# Designing a minibinder against a Rhodocyclus STAS/SEC14 domain-containing protein

A tryptophan stands out on one helix of this Rhodocyclus STAS/SEC14 domain-containing protein, among other aromatic and aliphatic side chains and a few charged ones. A 73-residue minibinder faces this patch with its first and third helices. All structures and binding outcomes here are computed, and none is measured.

Target sequence: MILTDRQPHRVEVTVLGEFELADFKQFETLFDEVLAGDAPVDLYFDLRGMAGFTVDVAWEEVVFSRQHGKDFRRIAVIAEHRWEAWAVWLTKLSAQAELRVFADEEGARGWLAGAL

Starting binder: NEEEREAQEFIMELMEIVYEAFRSGKISKREARRLARRMRRKLRSMNLSERNRELLEVMIDRMLEILLEIADQ

Predicted complex (target, then binder):
């Protein structure tokens, strides 16, 4: 499941347990709403509570990235251990956006709010 | 089901390869290409739907791109 929060120009997602197709589609709906308001969009993903993901999420991510490859500015990922590999994996999907991995919320939010 | 589980395990194996290379910072372009060939060979031996086969081919290509970038550093 996911928890979501809508900010001006930013979508915030916290993953809890299994990241399933319904969760990804919930994220996509929110992303489309924020994008319609003003592009590009910042993303904030907290993966510390993620236990895994389903194969259909992996496919949906590929489709989503191909569809929105120029719609991102900054993608902040909070991850530990092997979910850092998933963040590294994502750097190839967002060649147009800046992506950084953080250990906590303060670093991620500071970067998304700053000029650096 | 069995196909879904096999595809998940394959993706996790690809991600573990990337994680190990990223963490060590040491992989050659030759080793990266060898790993991609190994995973393509494994994929050919799997009994998968056309849809899942296409996904796993994309995932192998992505793994190779990441490994080659690590090797360039």
């Amino acid at each position: 499941m996911i928890l979501t929060d809508r900010q001006p120009h930013r979508v915030e997602v916290t993953v809890l347990g299994e990241f399933e197709l319904a969760d990804f589609k919930q994220f996509e709906t929110l992303f489309d709403e924020v994008l319609a308001g003003d592009a590009p969009v910042d993303l904030y993903f907290d993966l510390r509570g993620m236990a895994g993901f389903t194969v259909d999420v992996a496919w949906e991510e590929v489709v989503f990235s191909r569809q929105h490859g120029k719609d991102f500015r900054r993608i902040a990922v909070i991850a530990e251990h092997r979910w850092e590999a998933w963040a590294v994996w994502l750097t190839k999907l967002s060649a147009q956006a800046e992506l950084r991995v953080f250990a906590d919320e303060e670093g991620a939010r500071g970067w998304l709010a700053g000029a650096l | 089901n069995e196909e879904e589980r096999e595809a998940q395990e394959f993706i996790m194996e690809l991600m573990e390869i990337v994680y190990e290379a990223f963490r060590s910072g040491k992989i050659s372009k030759r080793e990266a290409r060898r790993l991609a060939r190994r995973m393509r060979r494994k994929l050919r031996s799997m009994n998968l739907s056309e849809r899942n086969r296409e996904l796993l081919e994309v995932m192998i290509d992505r793994m190779l791109e990441i490994l080659l970038e690590i090797a360039d550093q």

Every substitution is made in the binder, on the best version so far, called the working design.

## Ala7Lys, Leu55Gly, Val58Tyr and Met63Phe

What happens when both helices change together? Ala7 rests on the target's Val55, Leu55 on its Trp59 and Met63 on its Trp89, while Val58 grazes its Val62 and Arg66.

The combination is expected to hurt, and no reliable binding pose emerges. Glycine removes a nonpolar side chain and tends to loosen helices, though any of the substitutions could be responsible.

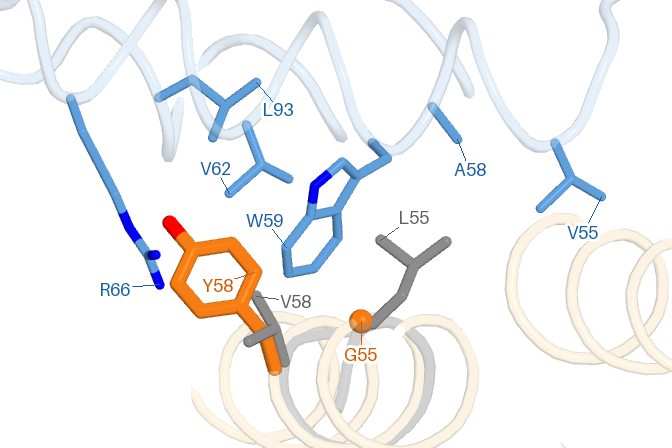
Val58Tyr and Leu55Gly are overlaid on the earlier pose near Trp59, Val62 and Arg66, with old side chains gray, new ones orange and target residues blue. In every panel, a dashed line is a polar contact in that particular model; the text counts only contacts that most of the models share.

## Met12Phe, Tyr19Phe, Phe22Leu and Arg51Met

How does a different set of nonpolar side chains fare? Met12, Tyr19 and Phe22 lie against the target's Phe53, Ala85 and Val88, respectively. Arg51 brushes its Trp59.

This design comes out behind in the prediction. Its placement is uncertain, so contacts cannot explain why.

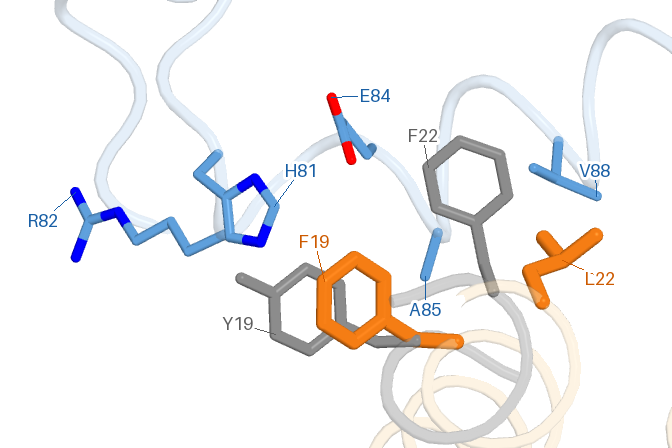
Tyr19Phe and Phe22Leu are shown near the target's Glu84, Ala85 and Val88.

## Ala7Leu, Arg51His and Leu55Ala

Can bulk move from the third helix to the first? Ala7 touches the target's Val55, while Leu55 and, faintly, Arg51 meet its Trp59.

The calculation disfavors the set and settles on no pose. Alanine may leave that tryptophan poorly covered, but its effect is not isolated.

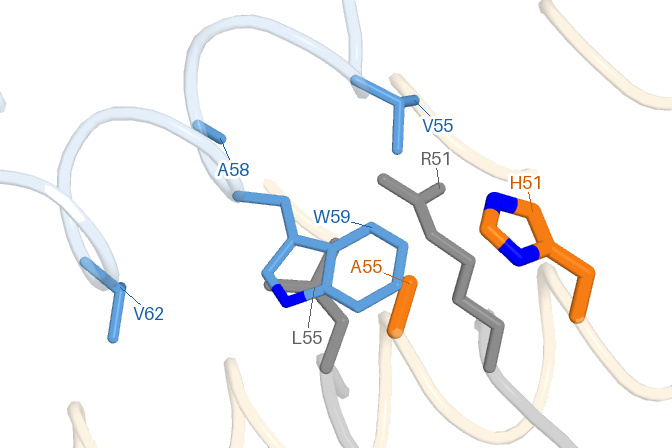
Leu55Ala and Arg51His appear beside the target's Val55 and Trp59.

## Glu4Leu

What does leucine do near the start of the first helix? The glutamate it replaces leans on the target's Val55.

The substitution is expected to hurt, leaving the binding geometry in doubt. Even beside a valine, this position may need a polar tip.

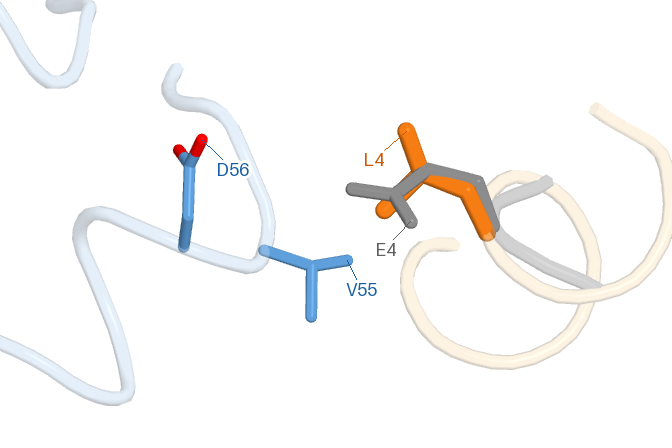
Glu4Leu is overlaid on the earlier pose by the target's Val55 and Asp56.

## Glu16Arg, Arg51Lys and Glu54Met

How much do these peripheral charges matter? Glu16 has no lasting partner, and Arg51 and Glu54 only skim the target's Trp59.

The prediction is about level, so the starting binder remains the working design. Arg16 grazes the target's Ala85, while Lys51 and Met54 make no persistent contact. The binder's Ile11 gains the target's Val55 and Ala58, but its Arg62 sits near the target's like-charged Arg66. These changes may offset each other.

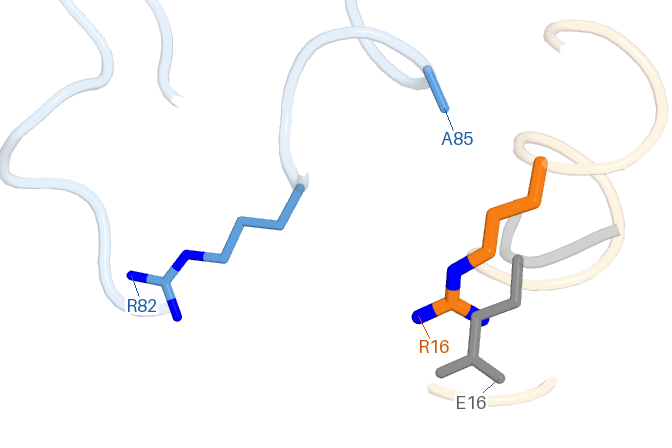
Glu16Arg is shown with the target's Arg82 and Ala85.

## Ile11Thr, Ile66Lys and Glu69Gln

Can polar residues replace these isoleucines? Ile11 sits on the target's Phe53 and Ile66 on its Trp89 and Lys92, which Glu69 just reaches.

The design falls behind in the prediction, with no dependable pose. Reduced nonpolar cover or a new positive charge near the target's Lys92 could contribute.

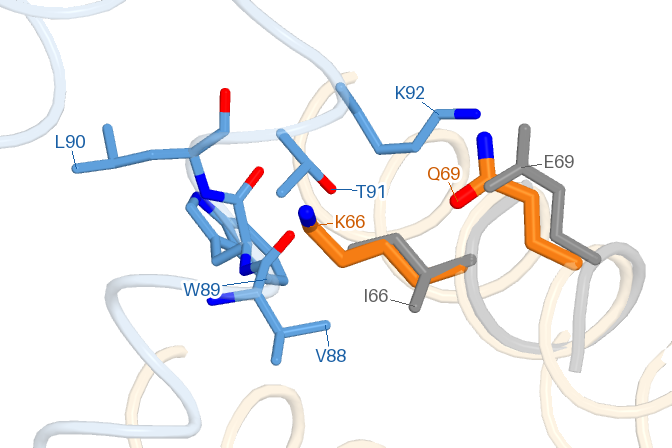
Ile66Lys and Glu69Gln are overlaid on the earlier pose near the target's Trp89 and Lys92.

## Gln8Val

What comes of a shorter, nonpolar residue here? Gln8 makes only glancing contact with the target's Phe53, Thr54 and Val55.

The calculation favors valine, and this becomes the working design. Val8 nestles against the target's Phe53, probably offering the ring a better surface than a flexible amide does.

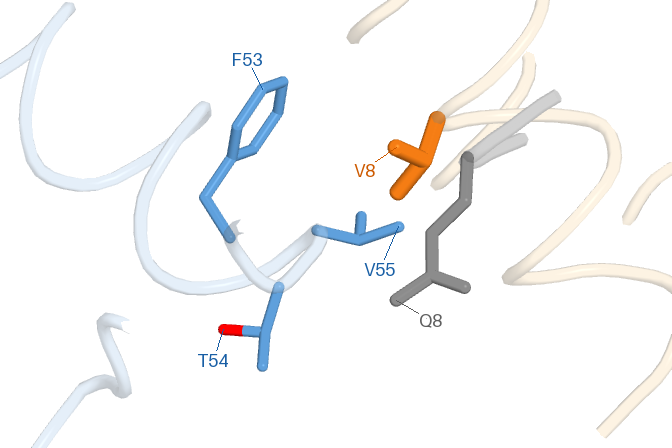
Gln8Val appears beside the target's Phe53, Thr54 and Val55.

## Leu55Ala, Val58Trp and Met63Leu

Can the third helix redistribute its bulk? Leu55 now contacts the target's Ala58 and Trp59, Val58 its Trp59 and Val62, and Met63 its Trp89.

The set is expected to hurt badly and yields no trustworthy pose. Alanine could leave a gap and tryptophan could crowd its neighbors, but their effects cannot be separated.

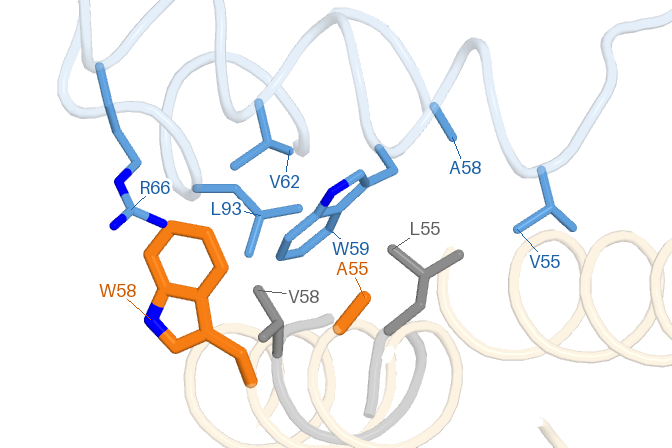
Val58Trp and Leu55Ala are shown near the target's Ala58, Trp59 and Val62.

## Arg51Phe

What if an aromatic ring replaces this arginine? In the working design, Arg51 forms a salt bridge with the target's Asp56.

Phenylalanine comes out far behind in the prediction, and the pose becomes uncertain. A ring cannot pair with aspartate, which suggests the bridge matters in this design, although the earlier version tolerated lysine alongside other changes.

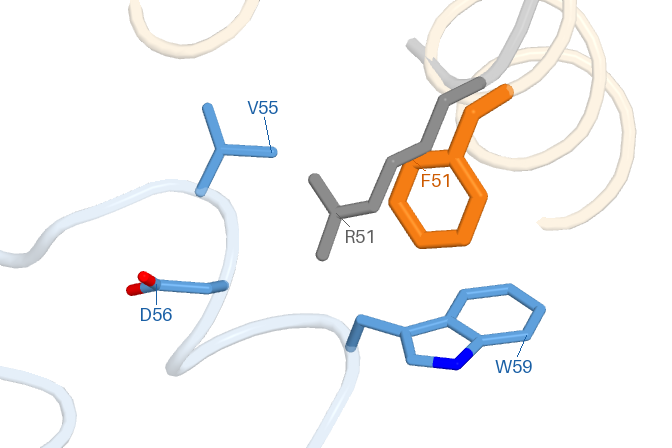
Arg51Phe is drawn with the target's Asp56 and Trp59.

## Phe22Leu, Met59Ala and Met63Tyr

How does the surface around the target's Trp89 take reshaping? Met59 and Met63 both touch that ring, with Met59 also reaching the target's Ala58 and Val62. Phe22 covers its Val88.

The calculation strongly disfavors this design and cannot place it with confidence. A hollow left by Ala59 is one possible cause among several.

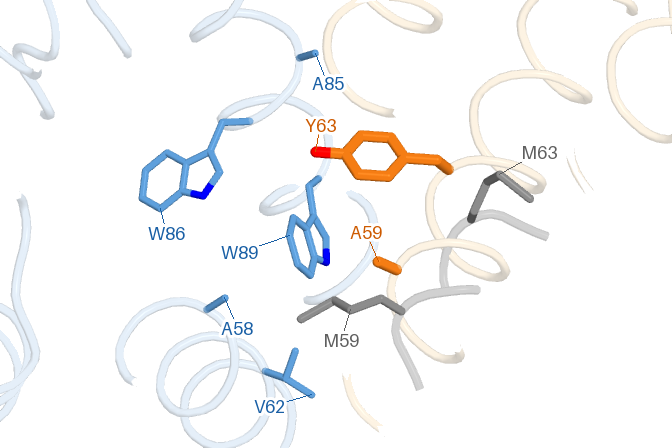
Met59Ala and Met63Tyr appear near the target's Ala58, Val62 and Trp89.

## Ile11Val

What difference does one carbon make? Ile11 presses against the target's Phe53.

Trimming it is expected to hurt a great deal, and no convincing pose remains. Valine is similarly branched and nonpolar, so isoleucine's extra reach is probably what counts.

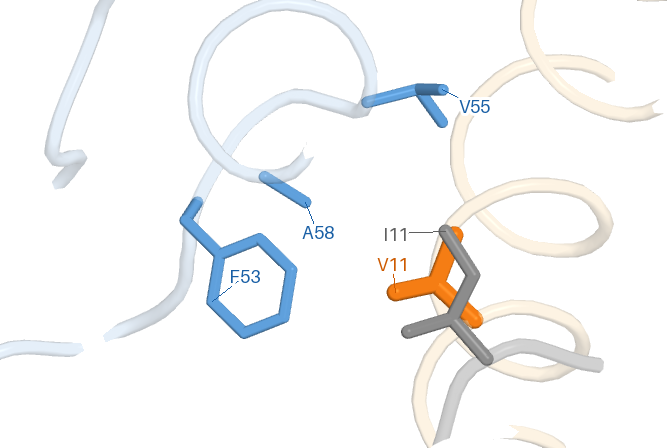
Ile11Val is shown with the target's Phe53, Val55 and Ala58.

## Leu55Ile

Does it matter where a side chain branches? Leu55 lies against the target's Ala58 and Trp59.

Isoleucine comes out far ahead in the prediction and joins the working design. It keeps the target's Trp59 and trades Ala58 for Val55. The binder's Glu4 gains a hydrogen bond to that valine's backbone, Ile11 reaches the same residue, and Val8 meets the target's Thr54.

Meanwhile, Met12, Leu14 and Glu54 lose the target's Trp83, Trp89 and Trp59, respectively. The new shape seems to seat the binder better around the target's Val55.

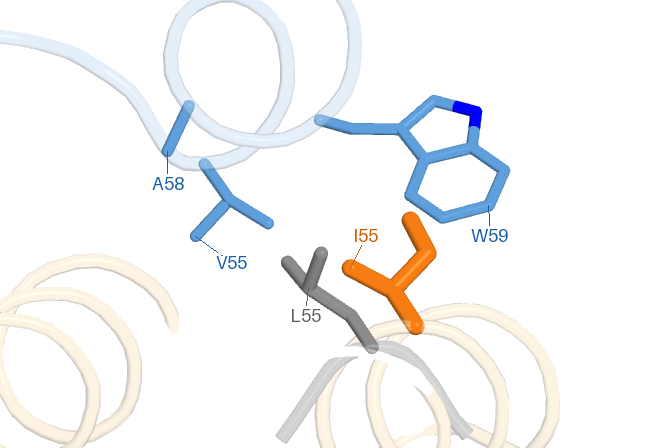
Leu55Ile appears beside the target's Val55, Ala58 and Trp59.

## Glu4Ile, Phe22Ile and Arg62Lys

What follows from two isoleucines and a different positive residue? Glu4 hydrogen-bonds to the target's Val55 backbone, and Phe22 touches its Val88 and Lys92. Arg62 lies on the target's Trp89 and Leu93 and hydrogen-bonds to its Lys92 backbone, close to its like-charged Arg66.

The set is heavily disfavored by the calculation, with no clear pose. Isoleucine cannot make Glu4's hydrogen bond, and lysine remains positive, but neither is tested alone.

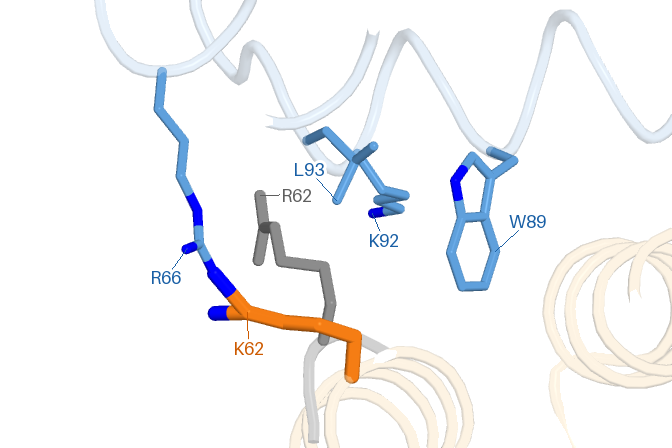
Arg62Lys is shown among the target's Arg66, Trp89, Lys92 and Leu93.

## Phe22Ala, Arg51Leu and Arg62Gln

What if both arginines become neutral and the ring shrinks? Phe22 covers the target's Val88 and Lys92, Arg51 pairs with its Asp56, and Arg62 sits near its Arg66.

The design lands far behind in the prediction. Gln62 hydrogen-bonds to the target's Arg66 and retains Trp89 and Leu93, while Glu16 gains the target's Ala85. However, Ala22 scarcely reaches its partners, Leu51 holds none, and Met59 loses the target's Trp59. Those losses plausibly outweigh the gains.

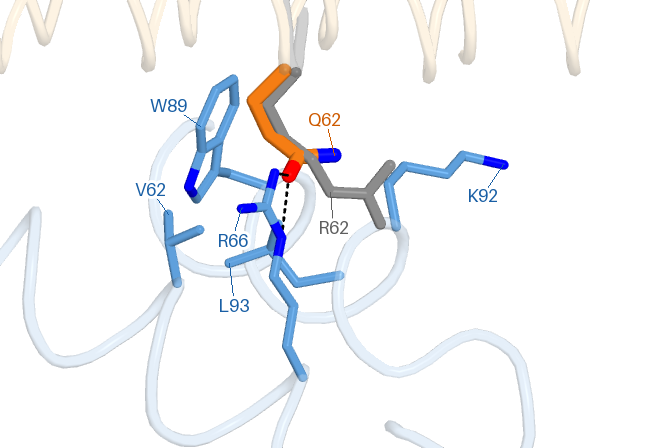
Arg62Gln is drawn with the target's Arg66, Trp89 and Leu93.

## Arg51Lys, Ile55Phe, Arg62Ser and Gln73Tyr

How do new aromatics combine with shorter replacements for the arginines? Arg51 bridges to the target's Asp56, Ile55 contacts its Val55 and Trp59, Arg62 covers its Trp89 and Leu93, and the terminal Gln73 brushes its Lys92.

Together they are expected to hurt substantially. Phe55 adds the target's Ala58, but Ser62 keeps only Trp89, and Lys51 and Tyr73 find no steady partner. The binder's Leu14 and Met59 gain the target's Trp89, with Met59 leaving Trp59. The extra packing may not repay the lost salt bridge and Leu93 contact.

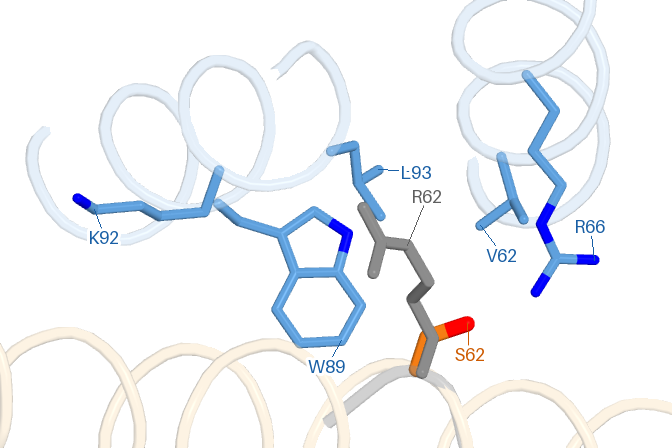
Arg62Ser appears near the target's Arg66, Trp89 and Leu93.

## Met59Glu

Can a charge sit in the middle of the third helix? Met59 rests on the target's Ala58 and Trp59.

The calculation puts glutamate far behind and finds no reliable pose. Burying a carboxylate among nonpolar groups probably costs hydration without providing a partner.

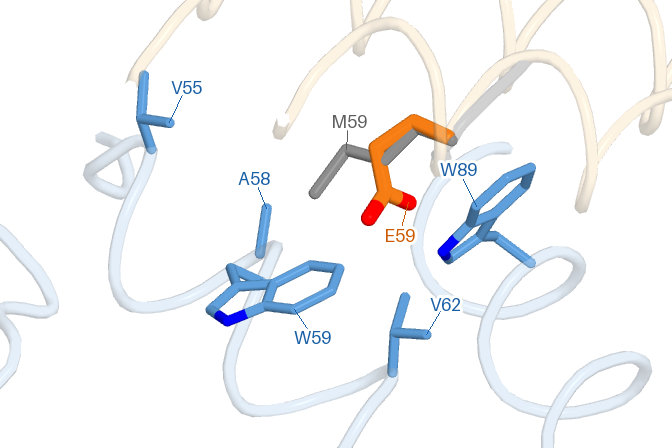
Met59Glu is overlaid on the earlier pose near the target's Ala58, Trp59 and Trp89.

## Met15Phe, Phe22Asp, Arg23Lys and Met59Leu

What happens when the first helix gains one ring and gives up another? Met15 contacts the target's Phe53, Ala85, Trp86 and Trp89, Phe22 its Val88 and Lys92, and Met59 its Ala58 and Trp59. Arg23 has no regular partner.

The combination is expected to help and becomes the working design. Phe15 keeps methionine's partners, and Asp22 keeps phenylalanine's while adding a salt bridge to the target's Lys92. Leu59 lightly touches the target's Ala58, Val62 and Trp89, Lys23 stays free, and Met12 regains the target's Trp83. Aromatic packing and charge pairing are both plausible contributors.

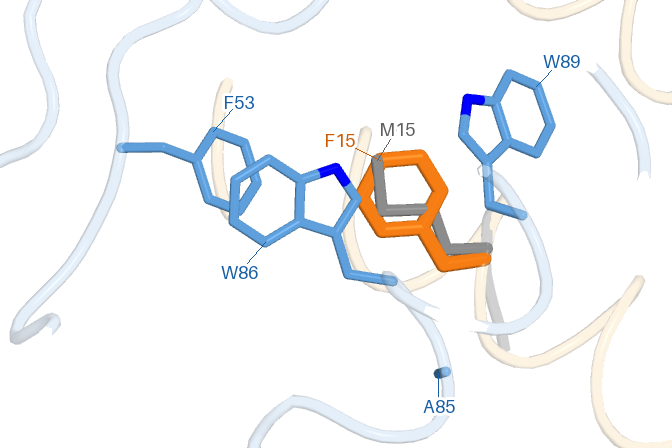
Met15Phe is shown among the target's Phe53, Ala85, Trp86 and Trp89.

## Met12Glu, Asn47Arg and Arg62Glu

What does rearranging the charges do? Met12 touches the target's Phe53 and Trp83, Arg62 lies on its Trp89 and Leu93, and Asn47, in a binder loop, has no lasting contact.

This design comes out ahead in the prediction, and its substitutions are kept. Glu62 preserves the packing and forms a salt bridge with the target's Arg66. Glu12 retains only Phe53, and Arg47 stays unengaged. The new charge pair is a likely reason, though it is not isolated.

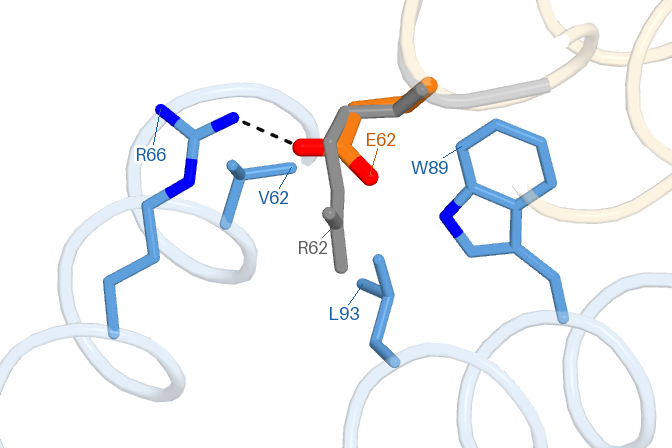
Arg62Glu appears with the target's Arg66, Trp89 and Leu93.

## What this target wants from a binder

The best design overall carries Gln8Val, Met12Glu, Met15Phe, Phe22Asp, Arg23Lys, Asn47Arg, Leu55Ile, Met59Leu and Arg62Glu. It comes out far ahead of the start in the prediction, with a confidently modelled interface.

Final binder: NEEEREAVEFIEELFEIVYEADKSGKISKREARRLARRMRRKLRSMRLSERNREILEVLIDEMLEILLEIADQ

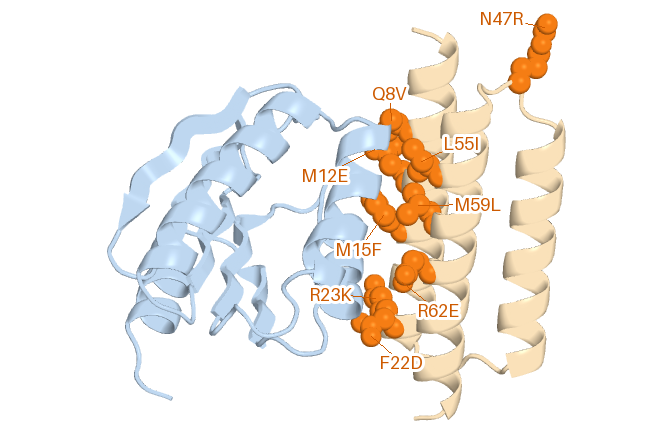
The final complex shows the target in pale blue and the binder in pale orange, with side chains that differ from the start as orange spheres.

The predictions favor a closely fitted nonpolar center. The binder's Val8, Ile11 and Phe15 cover the target's Phe53, while Ile55 and Val58 meet its Trp59. Phe15, Val18, Met63 and Ile66 surround its Trp89. Single substitutions give the firmest support to valine at binder position 8 and isoleucine at 11 and 55.

Around that center, they favor matched polar partners. The binder's Glu4 hydrogen-bonds to the target's Val55 backbone and Tyr19 to its Glu84. Arg51, Asp22 and Glu62 pair with the target's Asp56, Lys92 and Arg66, respectively, although the last two arrive only alongside other changes.

The calculations argue against shortening the binder's Ile11, making Glu4 nonpolar, replacing Arg51 with a ring or putting an acid at binder position 59. Very small residues at 55 and bulky aromatics at 58 also fare poorly, but appear only in combinations.